# Editing a nanobody against a bacterial DUF2442 protein

The starting design is a 118-residue nanobody that sits against its target, a bacterial DUF2442 domain-containing protein, using all three binding loops (CDRs) and a little of its framework.

Target sequence: MKSEKAGIVTSENRTEVTNVSSHGIWIYHIGKEYFLDYDKFPWFKNAKIGEVVNIETPSEEHFYWPDLDVDLHLESIKHPEKFPLMSKED

Starting design: EVQLVESGGGVVQPGGSLRLSCAASGFPVSLYIMAWYRQAAGIERELIASISWLGIIYYVDSVKGRFTISRDNSENTMYLQMNSLRAEDTGLYYCARLSLSTGEPKYWGQGTLVTVSS

Co-folded model of the target and the binder:
Amino acid sequence: MKSEKAGIVTSENRTEVTNVSSHGIWIYHIGKEYFLDYDKFPWFKNAKIGEVVNIETPSEEHFYWPDLDVDLHLESIKHPEKFPLMSKED
Amino acid sequence: EVQLVESGGGVVQPGGSLRLSCAASGFPVSLYIMAWYRQAAGIERELIASISWLGIIYYVDSVKGRFTISRDNSENTMYLQMNSLRAEDTGLYYCARLSLSTGEPKYWGQGTLVTVSS
Repeated sequence: MKSEKAGIVTSENRTEVTNVSSHGIWIYHIGKEYFLDYDKFPWFKNAKIGEVVNIETPSEEHFYWPDLDVDLHLESIKHPEKFPLMSKED
Repeated sequence: EVQLVESGGGVVQPGGSLRLSCAASGFPVSLYIMAWYRQAAGIERELIASISWLGIIYYVDSVKGRFTISRDNSENTMYLQMNSLRAEDTGLYYCARLSLSTGEPKYWGQGTLVTVSS
């Protein structure tokens, strides 16, 4: 008679900055890696390393860097040219 | 502290022009999504123009061809050039900094009044 909760080890919400290069930063998020080049994500280029690595995930699709006041949606990382999405135009 | 201060509003006759300014402090305008809203009496604020950190510009149909949004990064200021003004352009004009993730307004200025009347 032993009841045991299912395993609690989870990486689903695990997010971190994994690399900082001369061209951009890499983040790991829920089993995938994303590259944020400085041309499209300029907040990181001249930031201090401590500011860049201090990343929060309010949800699985939202990222916040409190030291930089940068709030990104996962879709903004994938398709930064589509923001703001004010309307679906031609 | 993020602050936005609009200026340049006034009284103008139909067909006239005005240039609004939005001076920003606490952040560089070039790195965020900046927008102009307007509010007529008794109506909710309406987004009329925006410019992203990548320079992508949006206009609502009613101002296309008449209004031009721009920014001057050295002055940390956004502008709205308003030409061919009409009576329906009368209202309080606000600048805003939008959320990078949702596109919803996050910070507002106090507004500057534009009156188009003869």

Every structure and outcome here is a model's prediction, untested by experiment. Residues are numbered sequentially along each chain, without an antibody numbering scheme.

The binder's CDR1 and CDR2 meet a helical patch at target Pro42 and Trp43. CDR3 lies along an acidic target strand running from Asp69 to His73, while binder Ile33, Leu47 and Tyr58 cover a second helical patch at target Pro84 and Met86. Each variant is made from, and compared with, the reference, meaning the best design so far.

## 1. L31S and L100S

Binder Leu31 in CDR1 rests on target Pro42 and Trp43, and Leu100 in CDR3 on target Trp43, Val70 and Asp71. Their backbones hydrogen-bond to Trp43 and Asp71, respectively. Say both become serine: gain, loss, or no real change in binding?

Result: A predicted loss. The model cannot place this variant with confidence. Small, polar serines probably leave the hydrophobic surface around target Trp43 uncovered, though the two edits' effects cannot be separated.

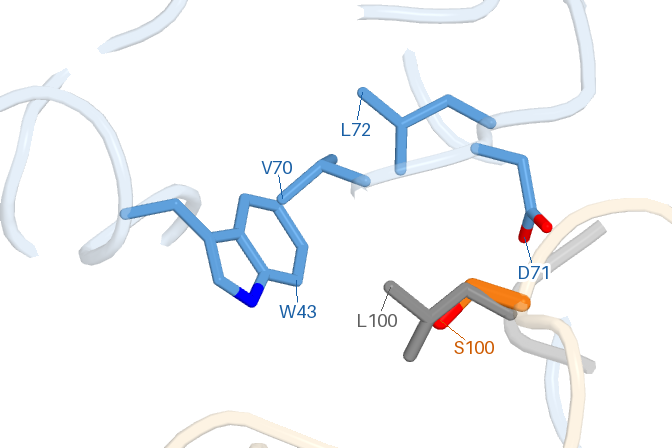
L100S beside target Trp43, Val70, Asp71 and Leu72, with the old side chain in gray, the new one in orange and target residues in blue. Dashes in these pictures mark polar contacts in a single prediction; the description keeps to bonds found in a majority of the models.

## 2. S99G and L100Y

In CDR3, binder Ser99 hydrogen-bonds to target Asp71, and Leu100 lies against target Trp43, Val70 and Asp71. Is binding lower or higher after S99G and L100Y?

Result: Predicted to be lower. No reliable arrangement of the complex emerges. Glycine removes a hydroxyl and may loosen the loop, while tyrosine may be too bulky for the leucine's place. Either edit could be responsible.

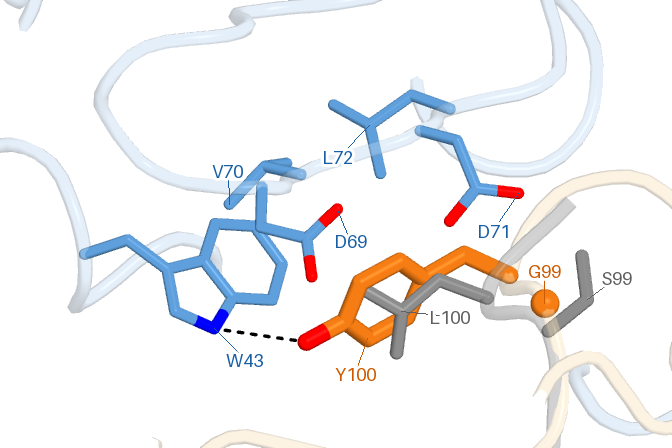
S99G and L100Y near target Trp43 and the stretch from Asp69 to Leu72.

## 3. R97Y

Binder Arg97 in CDR3 forms a salt bridge with target Asp69. Is R97Y favourable or unfavourable for binding?

Result: Unfavourable in the model. The binder's position becomes uncertain. Tyrosine can donate a hydrogen bond but has no positive charge, so it is probably a poorer partner for the aspartate.

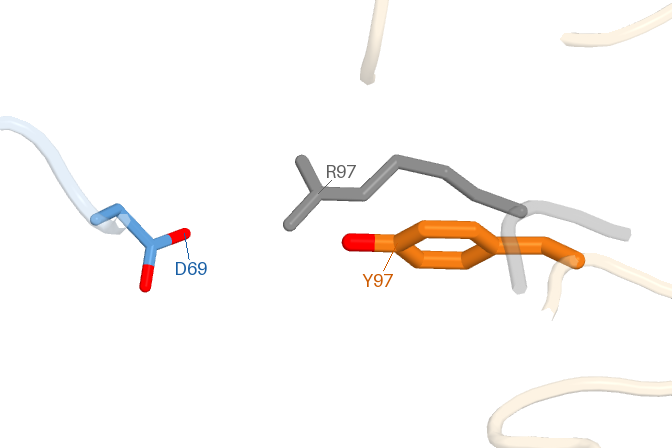
R97Y beside target Asp69.

## 4. I33T

Binder Ile33 in CDR1 leans on target Pro84. What does I33T do to complex formation?

Result: It is predicted to leave complex formation about the same, so the reference stays. Thr33 has no consistent target contact, while binder Tyr107 gains a hydrogen bond to target Asp69. The lost contact may be minor, or the new bond may offset it.

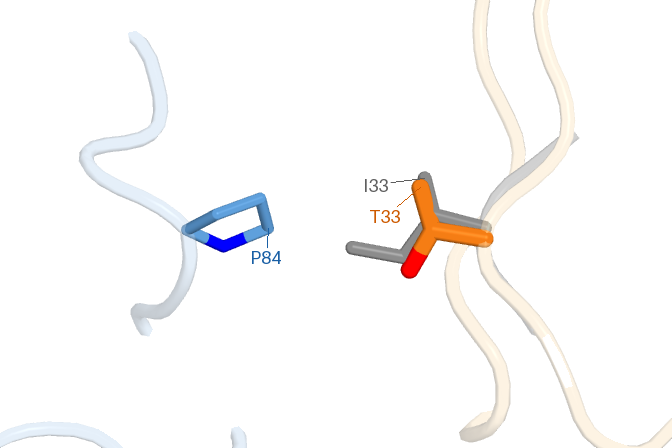
I33T beside target Pro84.

## 5. Y58G

Binder Tyr58 in CDR2 lies against target Met86. Say we remove its side chain with Y58G: gain, loss, or no real change?

Result: No real change is predicted, and the edit is not kept. Gly58 only grazes target Met86 and Ser87. Losing a whole ring at so little cost suggests that this contact is peripheral.

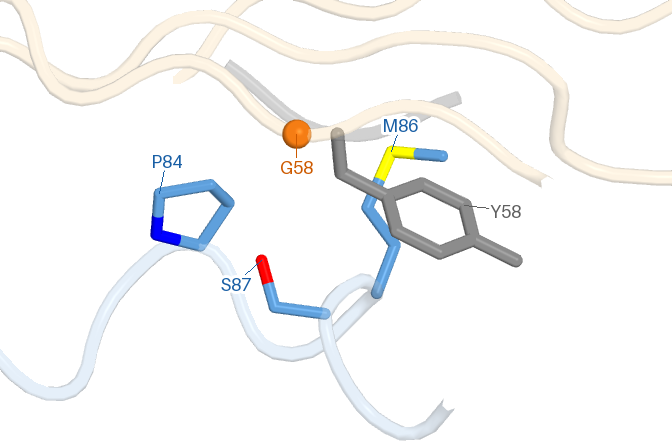
Y58G near target Pro84, Met86 and Ser87.

## 6. L31V

Binder Leu31 covers target Pro42 and Trp43, and its backbone hydrogen-bonds to the tryptophan. Is binding lower or higher after L31V?

Result: Lower, by prediction. The variant has no dependable placement on the target. Valine is still hydrophobic but is shorter and branches nearer the backbone, so this site seems to need leucine's reach or shape too.

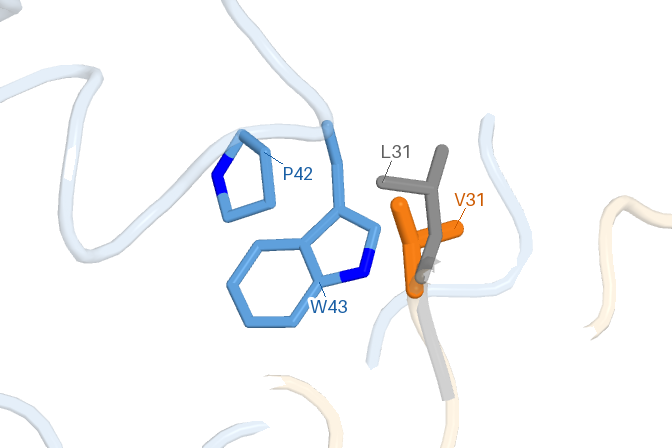
L31V beside target Pro42 and Trp43.

## 7. S99N

The hydroxyl of binder Ser99 hydrogen-bonds to target Asp71. Is S99N favourable or unfavourable for binding?

Result: Predicted to be unfavourable. The modelled complex is too uncertain to show new contacts. Asparagine can also form hydrogen bonds, but its larger amide may fit poorly between the loop and the target strand.

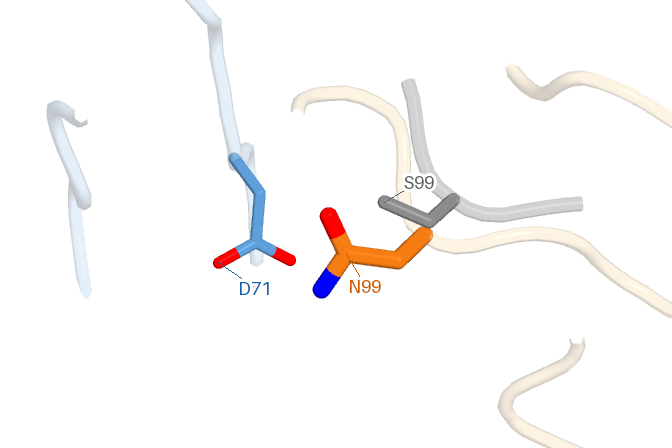
S99N beside target Asp71.

## 8. S52F and G103Y

Binder Ser52 in CDR2 just brushes target Phe83 and Pro84, and Gly103 in CDR3 scarcely reaches that proline. What do S52F and G103Y together do to complex formation?

Result: Complex formation is predicted to be favoured, and this variant becomes the reference. Phe52 meets target Pro84, and Tyr103 rests on target Met86. The binder shifts, so that its Tyr107 gains a hydrogen bond to target Asp69 and its Leu54 leaves target Pro80. The rings plausibly cover the hydrophobic patch better, but neither edit can be credited alone.

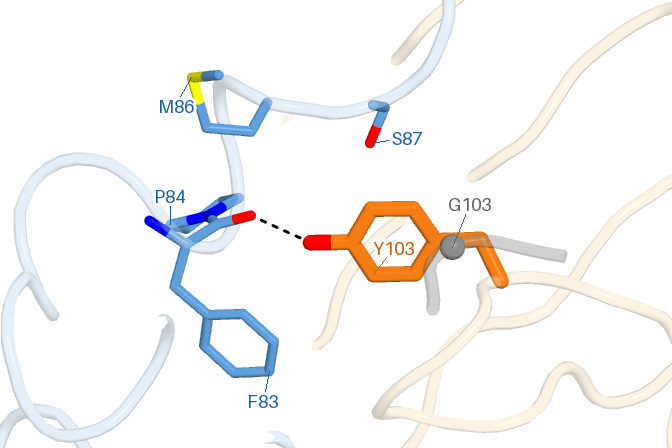
G103Y near target Phe83, Pro84, Met86 and Ser87.

## 9. S99T

In the new reference, binder Ser99 still hydrogen-bonds to target Asp71. Say we introduce S99T: gain, loss, or no real change?

Result: A predicted gain, and the edit joins the reference. Thr99 only grazes Asp71, and binder Ser101 loses its backbone-to-backbone hydrogen bond with that residue, so the contacts do not explain the gain. One possibility is that threonine's small, branched side chain steadies the loop.

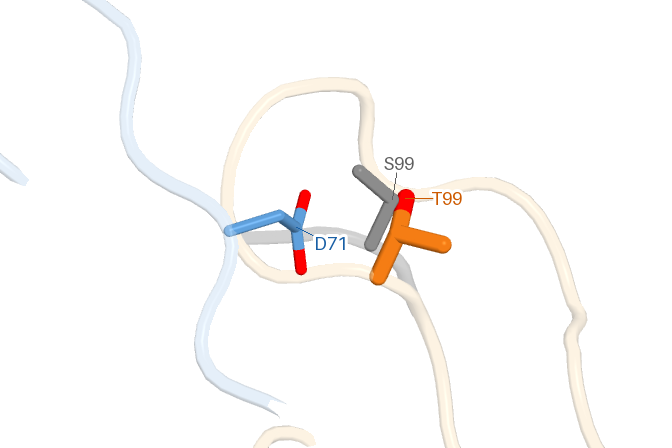
S99T beside target Asp71.

## 10. Y32R

Binder Tyr32 in CDR1 now lies against target Trp43 and hydrogen-bonds to the backbone of target Leu68. Is binding lower or higher after Y32R?

Result: Predicted to be higher, and the edit is carried forward. Arg32 hydrogen-bonds to the backbones of both target Leu68 and Asp69, while binder Ser101 regains contact with target His73. Arginine's several donors suit backbone carbonyls, and its charge probably complements the acidic strand.

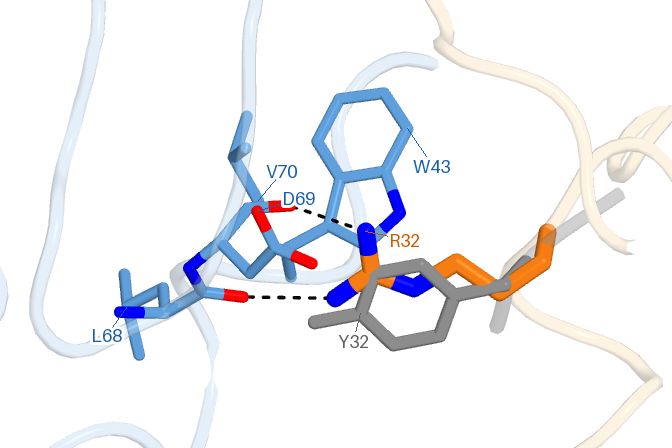
Y32R near target Trp43, Leu68, Asp69 and Val70.

## 11. W53Y

Binder Trp53 in CDR2 nestles against target Pro42, Trp43 and Phe83. Is W53Y favourable or unfavourable for binding?

Result: Neither; it looks neutral in the model, and the reference keeps tryptophan. Tyr53 touches the same residues, which suggests that either aromatic side chain can cover this surface.

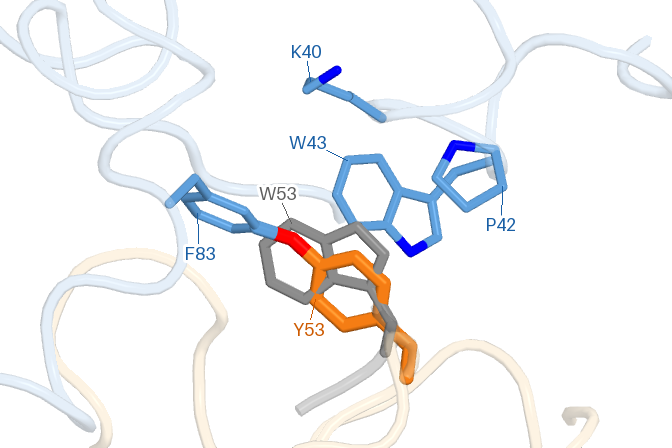
W53Y near target Lys40, Pro42, Trp43 and Phe83.

## 12. T99S

Binder Thr99 makes only glancing contact with target Asp71. What does a return to serine, T99S, do to complex formation?

Result: Complex formation is predicted to be disfavoured. Ser99 recovers its hydrogen bond to Asp71, yet the design does worse. This agrees with variant 9 and suggests that threonine's shape matters more than that bond.

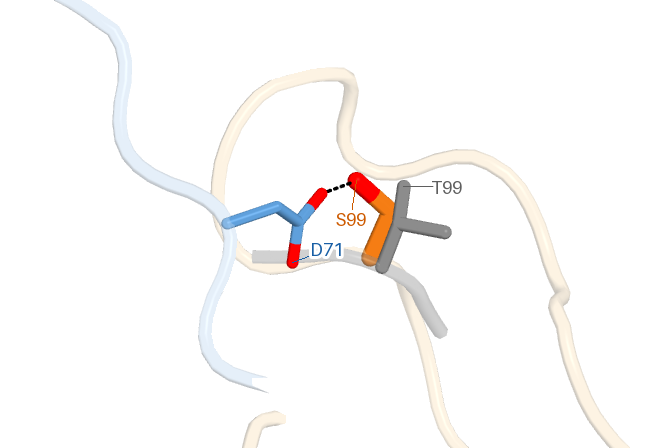
T99S beside target Asp71.

## 13. F52N and T99A

In the current reference, binder Phe52 has no consistent target contact, and Thr99 lightly touches target Asp71. Say we introduce F52N and T99A: gain, loss, or no real change?

Result: A predicted loss. Asn52 just brushes target Pro84, as Ala99 does Asp71, so the contacts explain little. Losing threonine's branch would fit the other results at position 99, but F52N may also contribute.

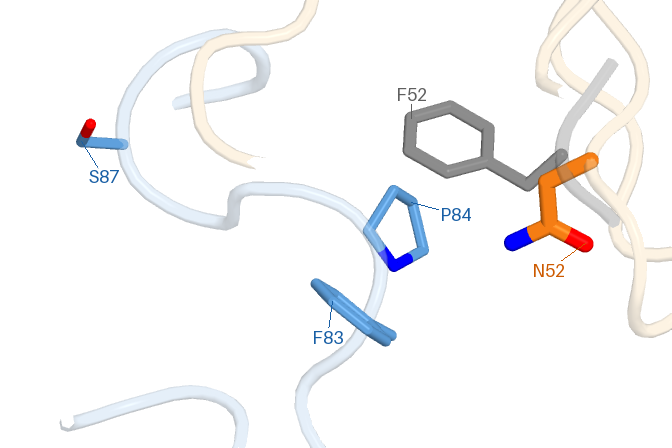
F52N near target Phe83, Pro84 and Ser87.

## 14. S101T

Binder Ser101 in CDR3 hydrogen-bonds to target Asp71 through both backbone and side chain, and fits against target Asp71, Leu72 and His73. Is binding lower or higher after S101T?

Result: Lower in the model. Thr101 keeps those bonds and adds others to the backbone of all three residues, but no longer fits closely against Leu72. The extra methyl may disturb a snug fit, and more hydrogen bonds need not make a better design.

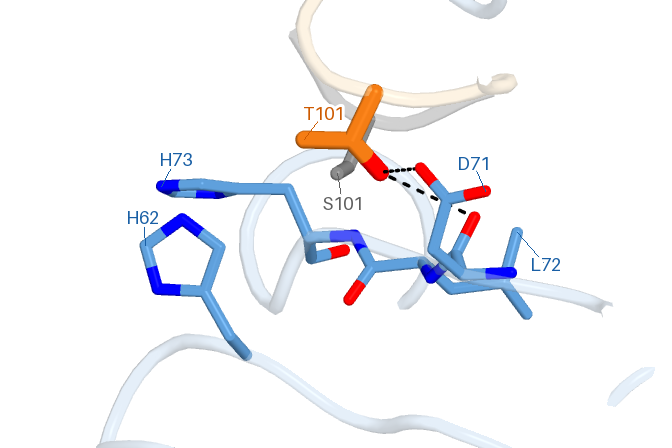
S101T near target His62, Asp71, Leu72 and His73.

## 15. L54Y

Binder Leu54 in CDR2 skims the target loop at Asp39 and Lys40. Is L54Y favourable or unfavourable for binding?

Result: Neither; it is predicted to be neutral, and leucine stays. Tyr54 hydrogen-bonds to the backbone of target Phe83 and lies against Phe83 and Pro84. Why these added contacts bring no benefit is unclear.

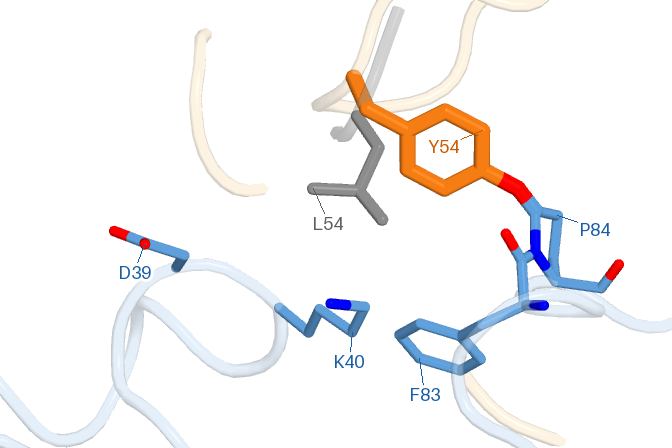
L54Y with target Asp39, Lys40, Phe83 and Pro84.

## 16. Y103W

Binder Tyr103 in CDR3 rests on target Met86. What does Y103W do to complex formation?

Result: It is predicted to leave complex formation essentially unaffected, so the reference stays. Trp103 reaches target Leu85 as well as Met86. Tyrosine may already cover the useful part of this surface.

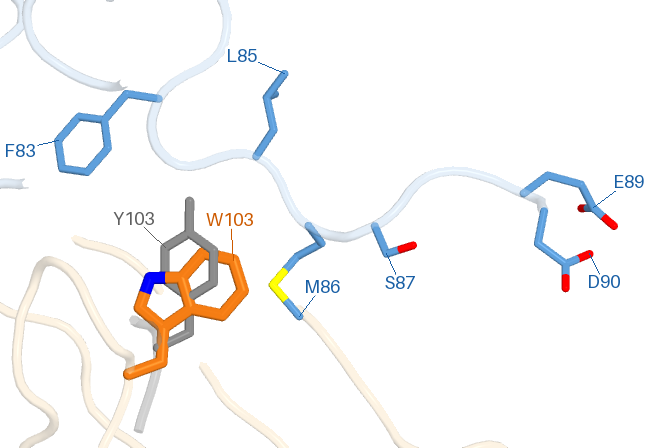
Y103W near target Phe83, Leu85, Met86 and Ser87.

## 17. T99D

Binder Thr99 sits at the edge of contact with target Asp71. Say we introduce T99D: gain, loss, or no real change?

Result: A large predicted loss. The model finds no convincing way to seat the binder. The likely cause is repulsion between the new carboxylate and target Asp71, with target Asp69 on the same strand.

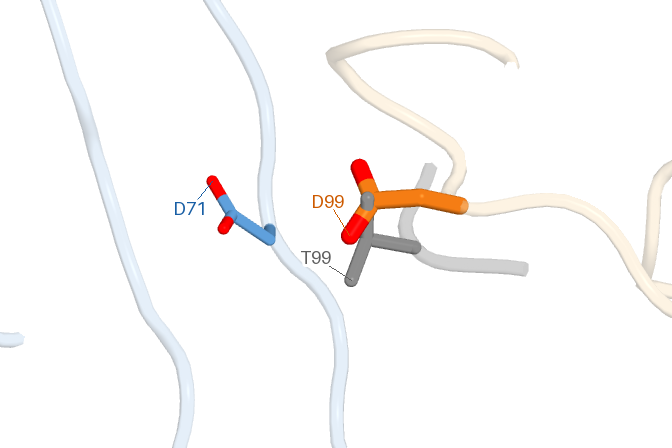
T99D beside target Asp71.

## The final design

The best design is variant 10, which carries Y32R, S52F, S99T and G103Y. It is predicted to bind far better than the starting design, although confidence in its modelled interface is only moderate.

Final sequence: EVQLVESGGGVVQPGGSLRLSCAASGFPVSLRIMAWYRQAAGIERELIASIFWLGIIYYVDSVKGRFTISRDNSENTMYLQMNSLRAEDTGLYYCARLTLSTYEPKYWGQGTLVTVSS

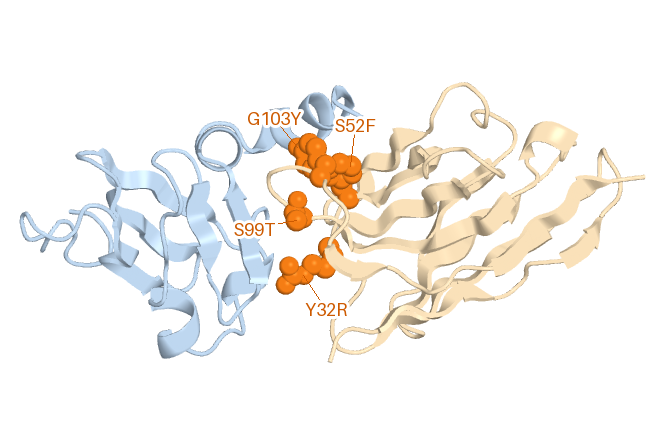
The whole final complex, with the target in pale blue, the binder in pale orange and the side chains that differ from the start as orange spheres.

## What this target wants from a binder

Around target Leu68 and Asp69, the predictions favour positive charge and hydrogen-bond donors. Binder Arg32 reaches the target backbone, while Arg97 and the unedited Lys106 form salt bridges with Asp69. Beside target Asp71, they favour small, uncharged binder residues of particular shapes: threonine at 99 and serine at 101.

Around target Trp43, the predictions favour keeping binder Leu31 and Leu100, with tryptophan or tyrosine at 53. Near target Pro84 and Met86, they favour binder Phe52 and Tyr103 as a pair, though only Tyr103 keeps a steady contact and tryptophan serves about as well there. Binder positions 33, 54 and 58 tolerate the one replacement tried at each.

The predictions argue against shortening binder Leu31, giving up the charge of Arg97, enlarging Ser101, and putting asparagine or serine in place of Thr99. Above all, they disfavour an aspartate at binder position 99, facing the target's acidic strand.